Editing a helical minibinder against a beta-glucoside operon antiterminator

An arginine at one end of the target site hydrogen-bonds to the binder's backbone, just where the first of the binder's two helices gives way to a loop. It belongs to the beta-glucoside operon transcriptional antiterminator from Lactobacillales, which here offers a helical surface mixing hydrophobic patches with charged side chains. All structures and outcomes below are computed predictions, with no experimental test behind them.

Target sequence: MLIEKRINNNVVLAKENGVQAILMGKGIGFQKYPGDAIIPEQIEKRFYSEGSLTVEQMASLVTNATAADLEVVDEIVNYGQEQIQSPLNPNIYFTILDHMLFSIKRQQKNMEIANPLEWEIKKFYPLEYKIGLKAVDLIHDKLVVPISKNEAAFIALHFVNGQLESTMSYDALELAEMTNTILRLVKYHLNCDFDEESWYFNRFLTHVRYYLMRQKSADNPVADDQSELVAMIFERFPKEKRCVDAIDEYLFNEKGWQTKDIEKMYLILHIRNLVEKKRE

Starting binder: MRERREIRRILERIRRIIAREIIEGLIRLKNNDEIDDDLLDEIVRIIDDLDEVDFALIELRKEE

Here is the predicted structure of the unmutated complex.
């Protein structure tokens, strides 16, 4: 394997015979440049594109992480795998990383969110909730940051989802193709370029994939009766609304899917947040 | 299967709470003449939490 891109001292993007991977290991990227050979003994972890999670997305998440961040996530995932008898989707490493980095920023801005049903999650997902509590402790102790105990429930849900994803199908490639088309529509309508290494881009990309999964699902949640607030968002963000209408038209032509107004609003807000943060 | 139905009810309750938090954030946004970038980011992050709950709900229904 040859290095394609150095992410940091401990993480590289590599390629061999057309196959890309994220490789992690102590010092694997130290003083390395594109085209350099990988020292095999330094490889501790390998991640390949799987389903809708691409190697490019993984690289973007890691770029915004410190070595300490990655080490804490590794401890969390290892602890969770030791407790769970079932296989975990390997991509849980990156979903936990993304959530952890988001939670730390939320806490730094004093935007703590209470979870009033935390004890019900403890009741029905007791193993995963215990893993979430351990994760909060590890984050607090290793990174020396205040983090809300309420994050334990959300980390638990990531482990629940990681167990359920073992049956990902060929639909993940189709979702990736539709996602790329949506990104091109956003670029066109907002006259912007994406920083694919940014947090805002990764969160938008993740939201789009969840949006597409909801559109595909027959059991899509019922729309809320909030037409006044939705109309206000449509009126306040007309450029983003035109973009989302183009996305809706694309999906209707491709799949016969129609986007509920509440979903259009979520997309508008995400697109606005992404574009505004890039301008800063 | 009974345990799955109970888990689904809990997730649906959590979903409703998160959806209410989104509504509260939108009311705050409506009441301000200027767009507060931090408020917008807060609302978007709550939407991300909703995505996680919706994913769990969808996956549970596939296995019923």
């Amino acid at each position: 394997m040859l290095i394609e891109k150095r992410i940091n001292n401990n993480v590289v993007l590599a390629k061999e015979n057309g196959v890309q991977a994220i490789l992690m290991g102590k010092g694997i990227g130290f003083q390395k440049y594109p085209g350099d050979a990988i020292i095999p003994e330094q490889i501790e972890k390998r991640f390949y594109s799987e389903g809708s999670l691409t190697v490019e997305q993984m690289a973007s998440l890691v770029t915004n992480a410190t070595a300490a961040d990655l080490e804490v996530v590794d401890e969390i995932v290892n602890y969770g795998q030791e407790q769970i008898q079932s296989p975990l989707n390997p991509n849980i490493y990156f979903t936990i990383l993304d959530h952890m980095l988001f939670s730390i920023k939320r806490q730094q801005k004093n935007m703590e969110i209470a979870n009033p049903l935390e004890w019900e999650i403890k009741k029905f997902y007791p193993l995963e909730y215990k893993i979430g509590l351990k994760a909060v402790d590890l984050i607090h102790d290793k990174l020396v940051v205040p983090i809300s105990k309420n994050e334990a429930a959300f980390i638990a849900l990531h482990f629940v989802n990681g167990q359920l994803e073992s049956t990902m199908s060929y639909d993940a490639l189709e979702l990736a193709e539709m996602t790329n088309t949506i990104l091109r529509l956003v670029k066109y309508h907002l006259n912007c370029d994406f920083d694919e290494e940014s947090w805002y881009f990764n969160r938008f990309l993740t939201h789009v994939r969840y949006y597409l999964m909801r559109q595909k699902s027959a059991d899509n949640p019922v729309a809320d009766d909030q037409s006044e607030l939705v109309a206000m968002i449509f009126e306040r963000f007309p450029k983003e609304k035109r973009c989302v209408d183009a996305i809706d038209e694309y999906l209707f032509n491709e799949k016969g899917w129609q986007t509920k107004d509440i979903e259009k609003m979520y997309l508008i807000l995400h697109i606005r947040n992404l574009v505004e943060k890039k301008r800063e | 299967m009974r345990e799955r139905r109970e888990i689904r009810r809990i997730l649906e309750r959590i979903r409703r709470i998160i959806a209410r938090e989104i509504i509260e954030g939108l009311i705050r946004l409506k009441n301000n003449d200027e767009i507060d970038d931090d408020l917008l980011d807060e609302i978007v992050r709550i939407i991300d939490d909703l995505d996680e709950v919706d994913f769990a709900l969808i996956e549970l229904r596939k296995e019923e």

That arginine is R236. The binder has 64 residues and carries every edit, and all residues mentioned with higher numbers are the target's. Each round starts from the baseline, the best design so far.

1. I to A at position 10, R to W at 13, I to V at 35 and L to P at 40 together rank worse than the start. The binder loses a salt bridge to target E120, packing against F237, and most of L40's contact with L269, R272 and N273. Proline may also strain the second helix. The start remains the baseline.

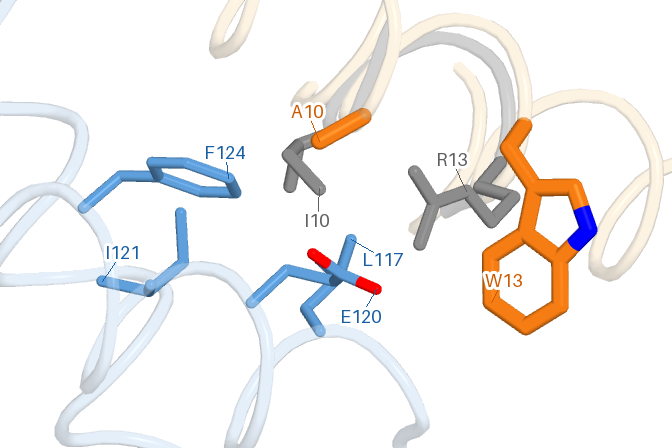
Binder edits I to A at 10 and R to W at 13, with old side chains gray, new ones orange, and target L117, E120, I121 and F124 blue. Only one of the repeated predictions is pictured each time, with dashes for its possible hydrogen bonds; the text counts only contacts that most of the models share.

2. L to V at position 40, alone, outperforms the baseline in silico. Valine only grazes the target residues that leucine rested against, but nearby, binder I35 now meets R272 and binder D37 forms a salt bridge with it. The shorter side chain plausibly lets its neighbours settle closer. V40 is carried forward.

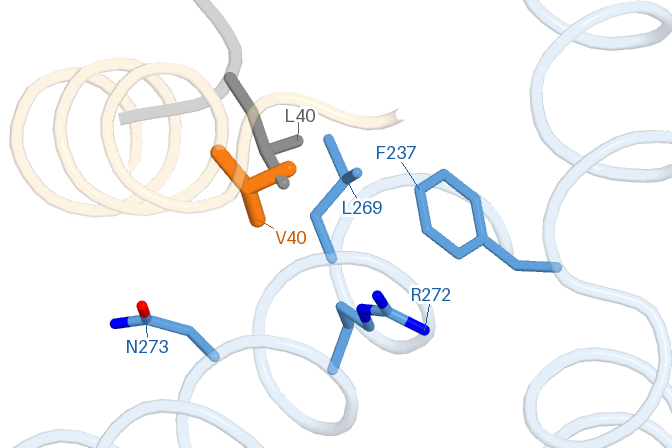
L to V at 40, among target F237, L269, R272 and N273.

3. R to K at position 2, E to Q at 6, I to Y at 17 and R to A at 45 leave the ranking about level. Binder Y17 reaches target P116. Alanine at 45 removes a positive charge beside target R203 but also gives up packing on it and F102, so gains and losses may cancel. The baseline stays.

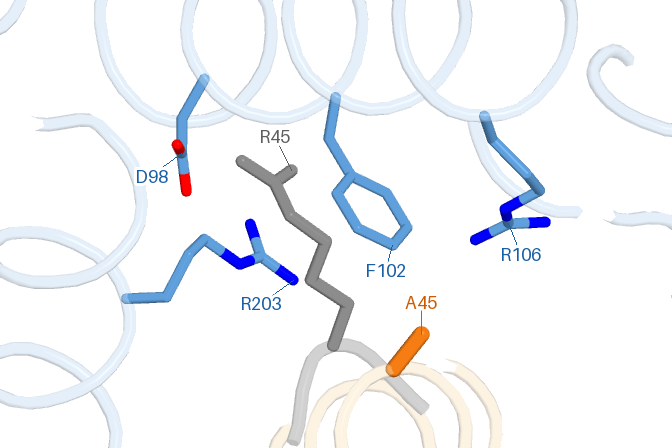
R to A at 45, near target F102, R106 and R203.

4. N to K at position 32 is predicted to be harmless, though no improvement. This loop residue hydrogen-bonds to target R236 through its backbone, which lysine also supplies. The edit is not kept.

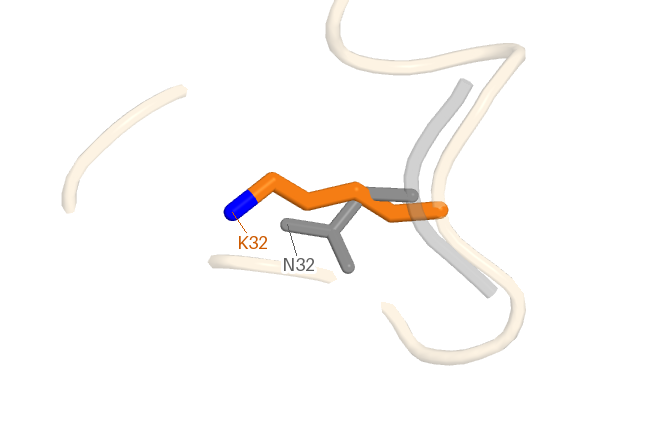
N to K at 32, with no target residue near enough to draw.

5. R to V at position 28 ranks about the same and is set aside. Neither side chain has a lasting contact with the target, which probably explains the indifference.

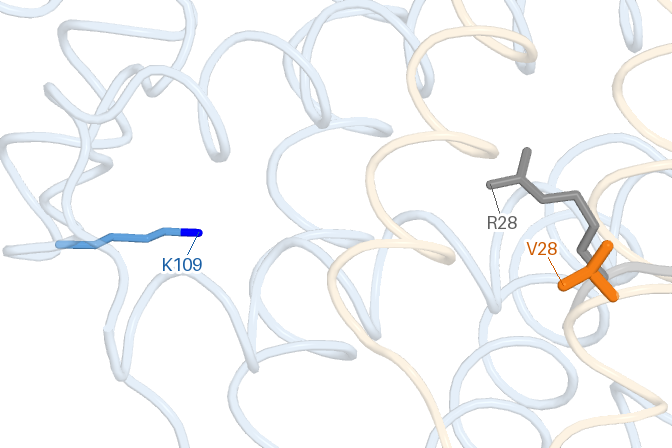
R to V at 28, with target K109.

6. With R to I at position 15, L to Y at 29, D to N at 33 and V to M at 40, the design is expected to be a much weaker binder. Methionine lies against target F237 and L269, but the R272 contacts gained in round 2 disappear, perhaps because position 40 is long again. Binder residues 29 and 32 also lose their backbone bonds to R236, although Y29 makes its own hydrogen bond there. All four are dropped.

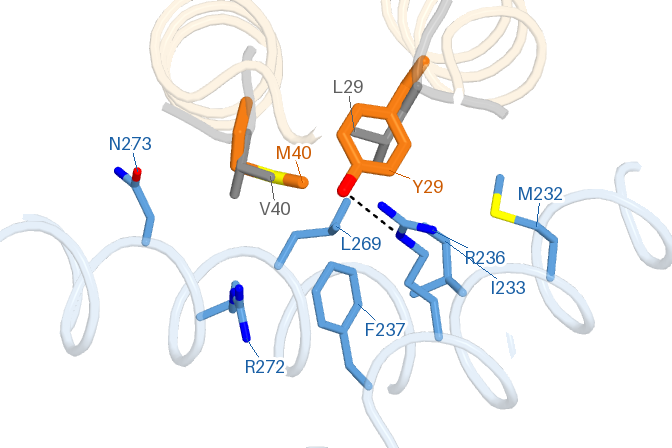
V to M at 40 and L to Y at 29, near target R236, F237, L269 and R272.

7. I to L at position 27, E to A at 42, R to E at 45 and D to Y at 51 underperform in silico. Binder D51 had a hydrogen bond to target H207 and a salt bridge to R214. Tyrosine trades these for broader packing and a hydrogen bond to E263, while binder E45 only brushes R203. Losing the aspartate is a plausible cause, but it is not isolated. The baseline holds.

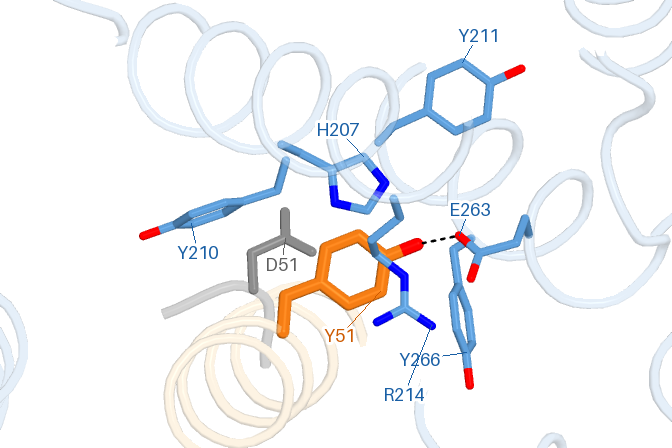
D to Y at 51, among target H207, Y210, R214, E263 and Y266.

8. K to R at position 30, D to Y at 33, I to F at 35 and I to M at 58 are predicted to be neutral overall. The binder shifts, with R30 reaching target L229 and M58 settling on M213 and R214. In exchange, position 35 lets go of F237 and R272, and binder N32 loses its bond to R236. Nothing is retained.

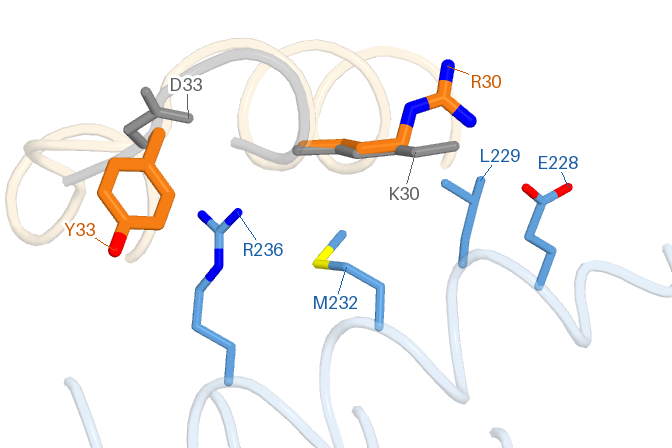
K to R at 30 and D to Y at 33, beside target E228, L229, M232 and R236.

9. I to L at position 23, I to V at 35, I to K at 47 and D to A at 51 rank far worse and are discarded. The binder can no longer be placed reliably, so only the old contacts offer clues. Lysine puts a charge where I47 lay against target Y266, and alanine cannot make D51's polar bonds to H207 and R214. Either could be costly.

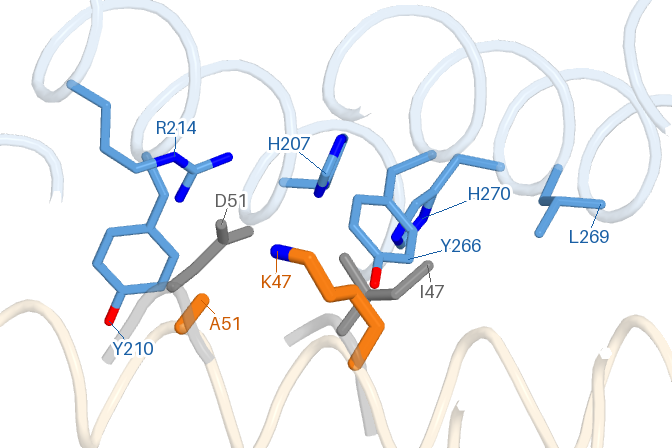
I to K at 47 and D to A at 51, with target H207, R214, Y266 and L269.

10. K to L at position 30, D to E at 37, R to D at 45 and D to V at 54 give what is expected to be a stronger binder. L30 exchanges a salt bridge with target E228 for the hydrophobic patch of L229, M232 and I233. D45 turns a like-charge pairing with R203 into a salt bridge, and E37 keeps the one to R272. V54 gives up its bridge to R214 but still leans on it and adds P221. The binder also shifts, bringing the backbone of D33 and E34 onto target R236 while I7 and I10 leave F124. No single edit can take the credit, and all four join the baseline.

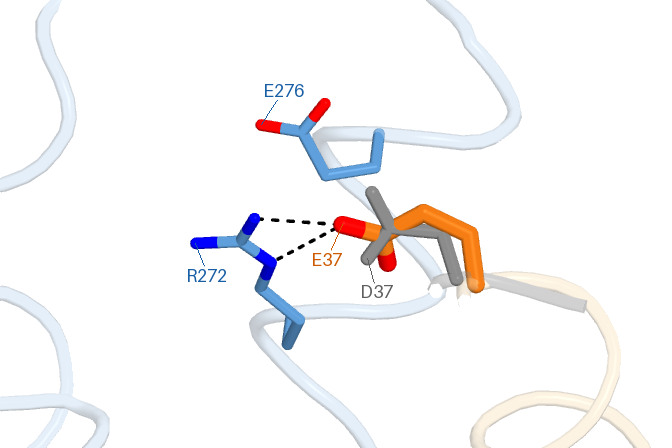
D to E at 37, beside target R272 and E276.

11. L to F at position 29, V to T at 40, D to Q at 41 and F to Y at 55 are predicted to be very harmful. Neutral Q41 keeps the hydrogen bond to target N273 but loses the salt bridge to R203, and T40 no longer rests on R272. F29 gains packing on R236, yet binder residues 33 to 35 lose their hold there, possibly crowded by the ring. The set is rejected.

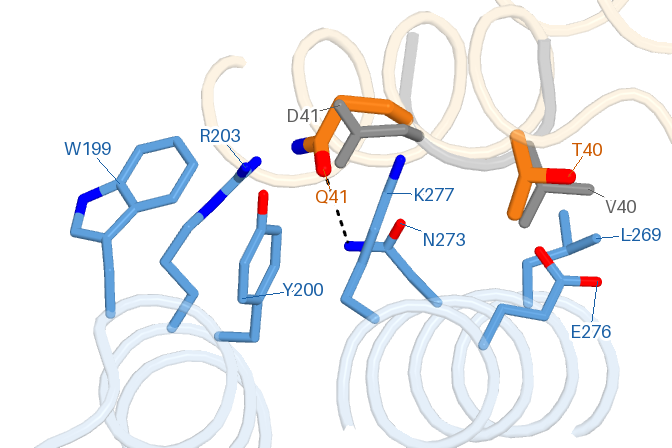
D to Q at 41 and V to T at 40, near target R203, L269, N273 and K277.

12. I to R at position 23 makes little difference to the ranking and is not adopted. The contact moves from target Q226 to L229, suggesting that arginine's aliphatic stem can stand in for isoleucine here.

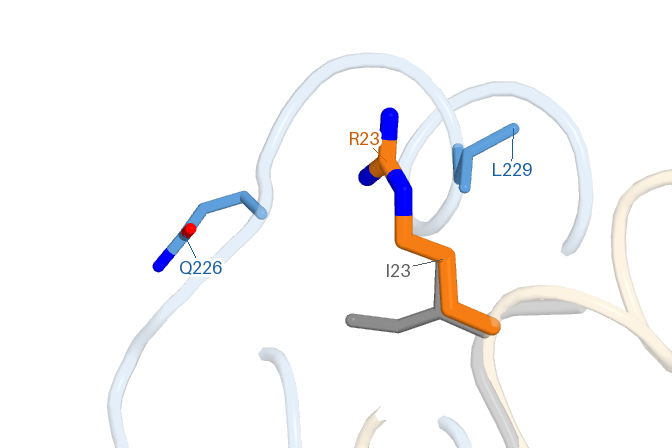
I to R at 23, with target Q226 and L229.

13. R to Q at position 15, D to Y at 33, I to N at 58 and R to Y at 61 underperform badly in silico, leaving no dependable model of the complex. In the baseline, which stays, binder R15 hydrogen-bonds to the backbone of target P221 and R61 pairs with D219. Removing both arginines may release that target loop.

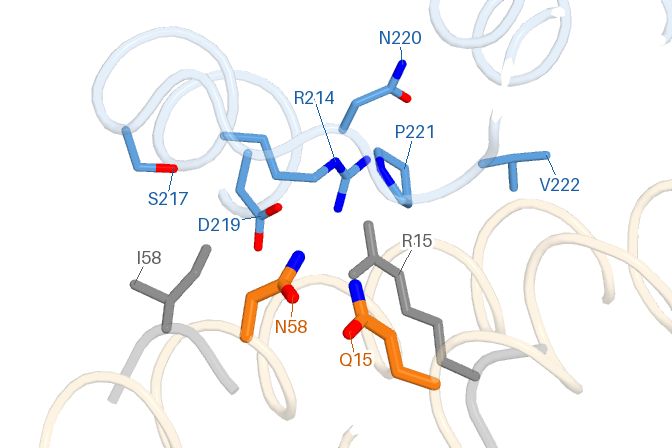
R to Q at 15 and I to N at 58, overlaid on the baseline pose near target R214, S217, D219 and P221.

14. I to M at position 58, now alone, ranks level with the baseline and is not kept. Methionine makes fuller contact with target R214 than isoleucine does, but the extra packing brings no predicted benefit.

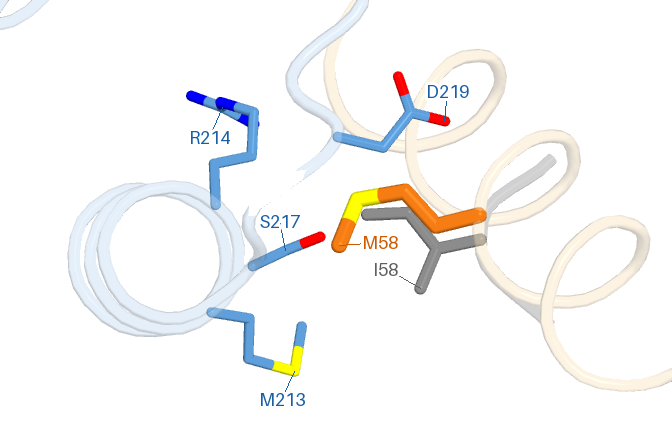
I to M at 58, near target M213, R214, S217 and D219.

15. A to F at position 19, L to R at 30, N to D at 32 and D to E at 38 are predicted to be harmless, without a gain. Binder F19 finds target D224, Q226 and I262, and E38 preserves a salt bridge to K277. Against that, position 30 loses I233 and the binder's loop loosens on R236, which may offset the new packing. The baseline is unchanged.

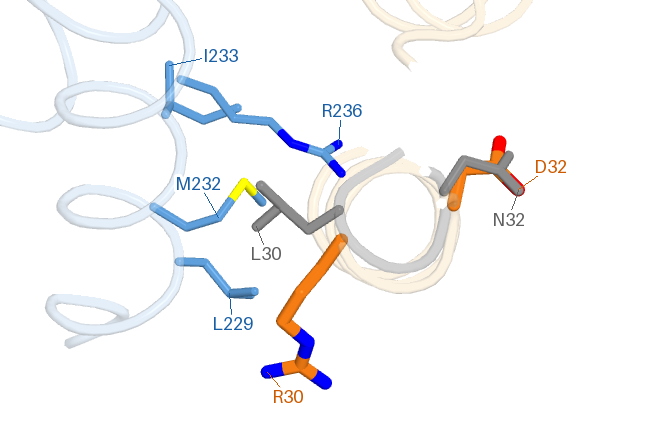
L to R at 30 and N to D at 32, beside target L229, M232, I233 and R236.

16. I to L at position 43, E to S at 52, R to T at 61 and K to F at 62 rank much worse and are dropped. No trustworthy placement emerges. Binder E52 had rested on target Y210 and R61 had paired with D219, and the shorter replacements probably cannot do the same. As in round 13, R61 is a suspect, but only one of several.

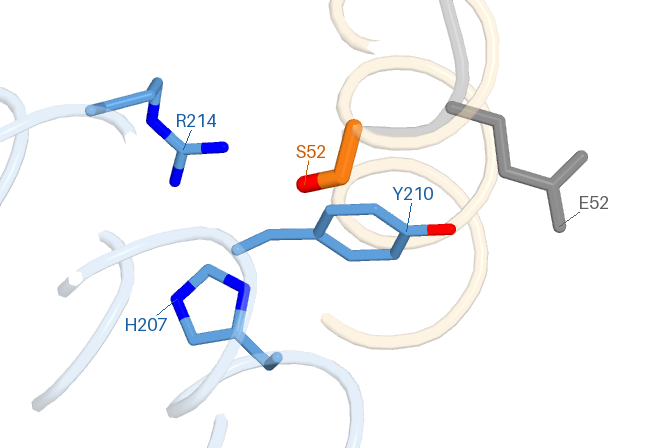
E to S at 52, overlaid on the baseline pose with target H207, Y210 and R214.

17. I to T at position 22, V to F at 44, V to A at 54 and K to M at 62 are expected to make a far weaker binder, whose position on the target is uncertain. Binder V44 sat among target R203, L269, H270 and N273, where phenylalanine may not fit. The edits at 22 and 54 could also thin the packing on Y266 and R214. None is kept.

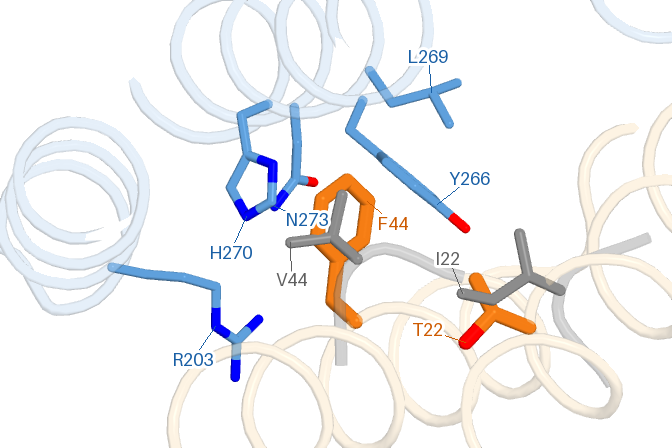
V to F at 44 and I to T at 22, with target R203, Y266, L269, H270 and N273.

The best design overall comes from round 10 and differs from the start by L30, E37, V40, D45 and V54. It ranks better than the start, and its interface is predicted with confidence.

Final binder: MRERREIRRILERIRRIIAREIIEGLIRLLNNDEIDEDLVDEIVDIIDDLDEVVFALIELRKEE

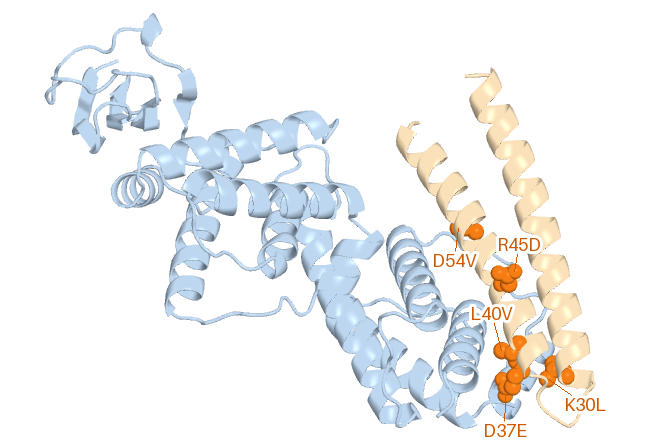
The final complex, with the target pale blue, the binder pale orange and side chains that differ from the start as orange spheres.

Against this target, the predictions favor an acidic second helix facing the basic residues: binder E37 at R272, D38 at K277, D41, D45 and D48 around R203, and D51 at R214 and H207. Between these charges they favor compact hydrophobic side chains at 40 and 44, with valine at 40 the only gain traced to a single edit. Binder I22, I47 and L50 cover target Y266, L26, L27 and L30 cover the patch around L229, and E52 and F55 rest on Y210. The binder's loop offers its backbone to R236, while R15 and R61 hold the target loop from D219 to P221.

Positions 23, 28, 32 and 58 each tolerate the single substitution tried. The changes to avoid are inferred only from combined edits: proline, methionine or threonine at 40, an aromatic ring at 29 or 44, lysine at 47, and loss of the charges at 15, 41, 51 or 61.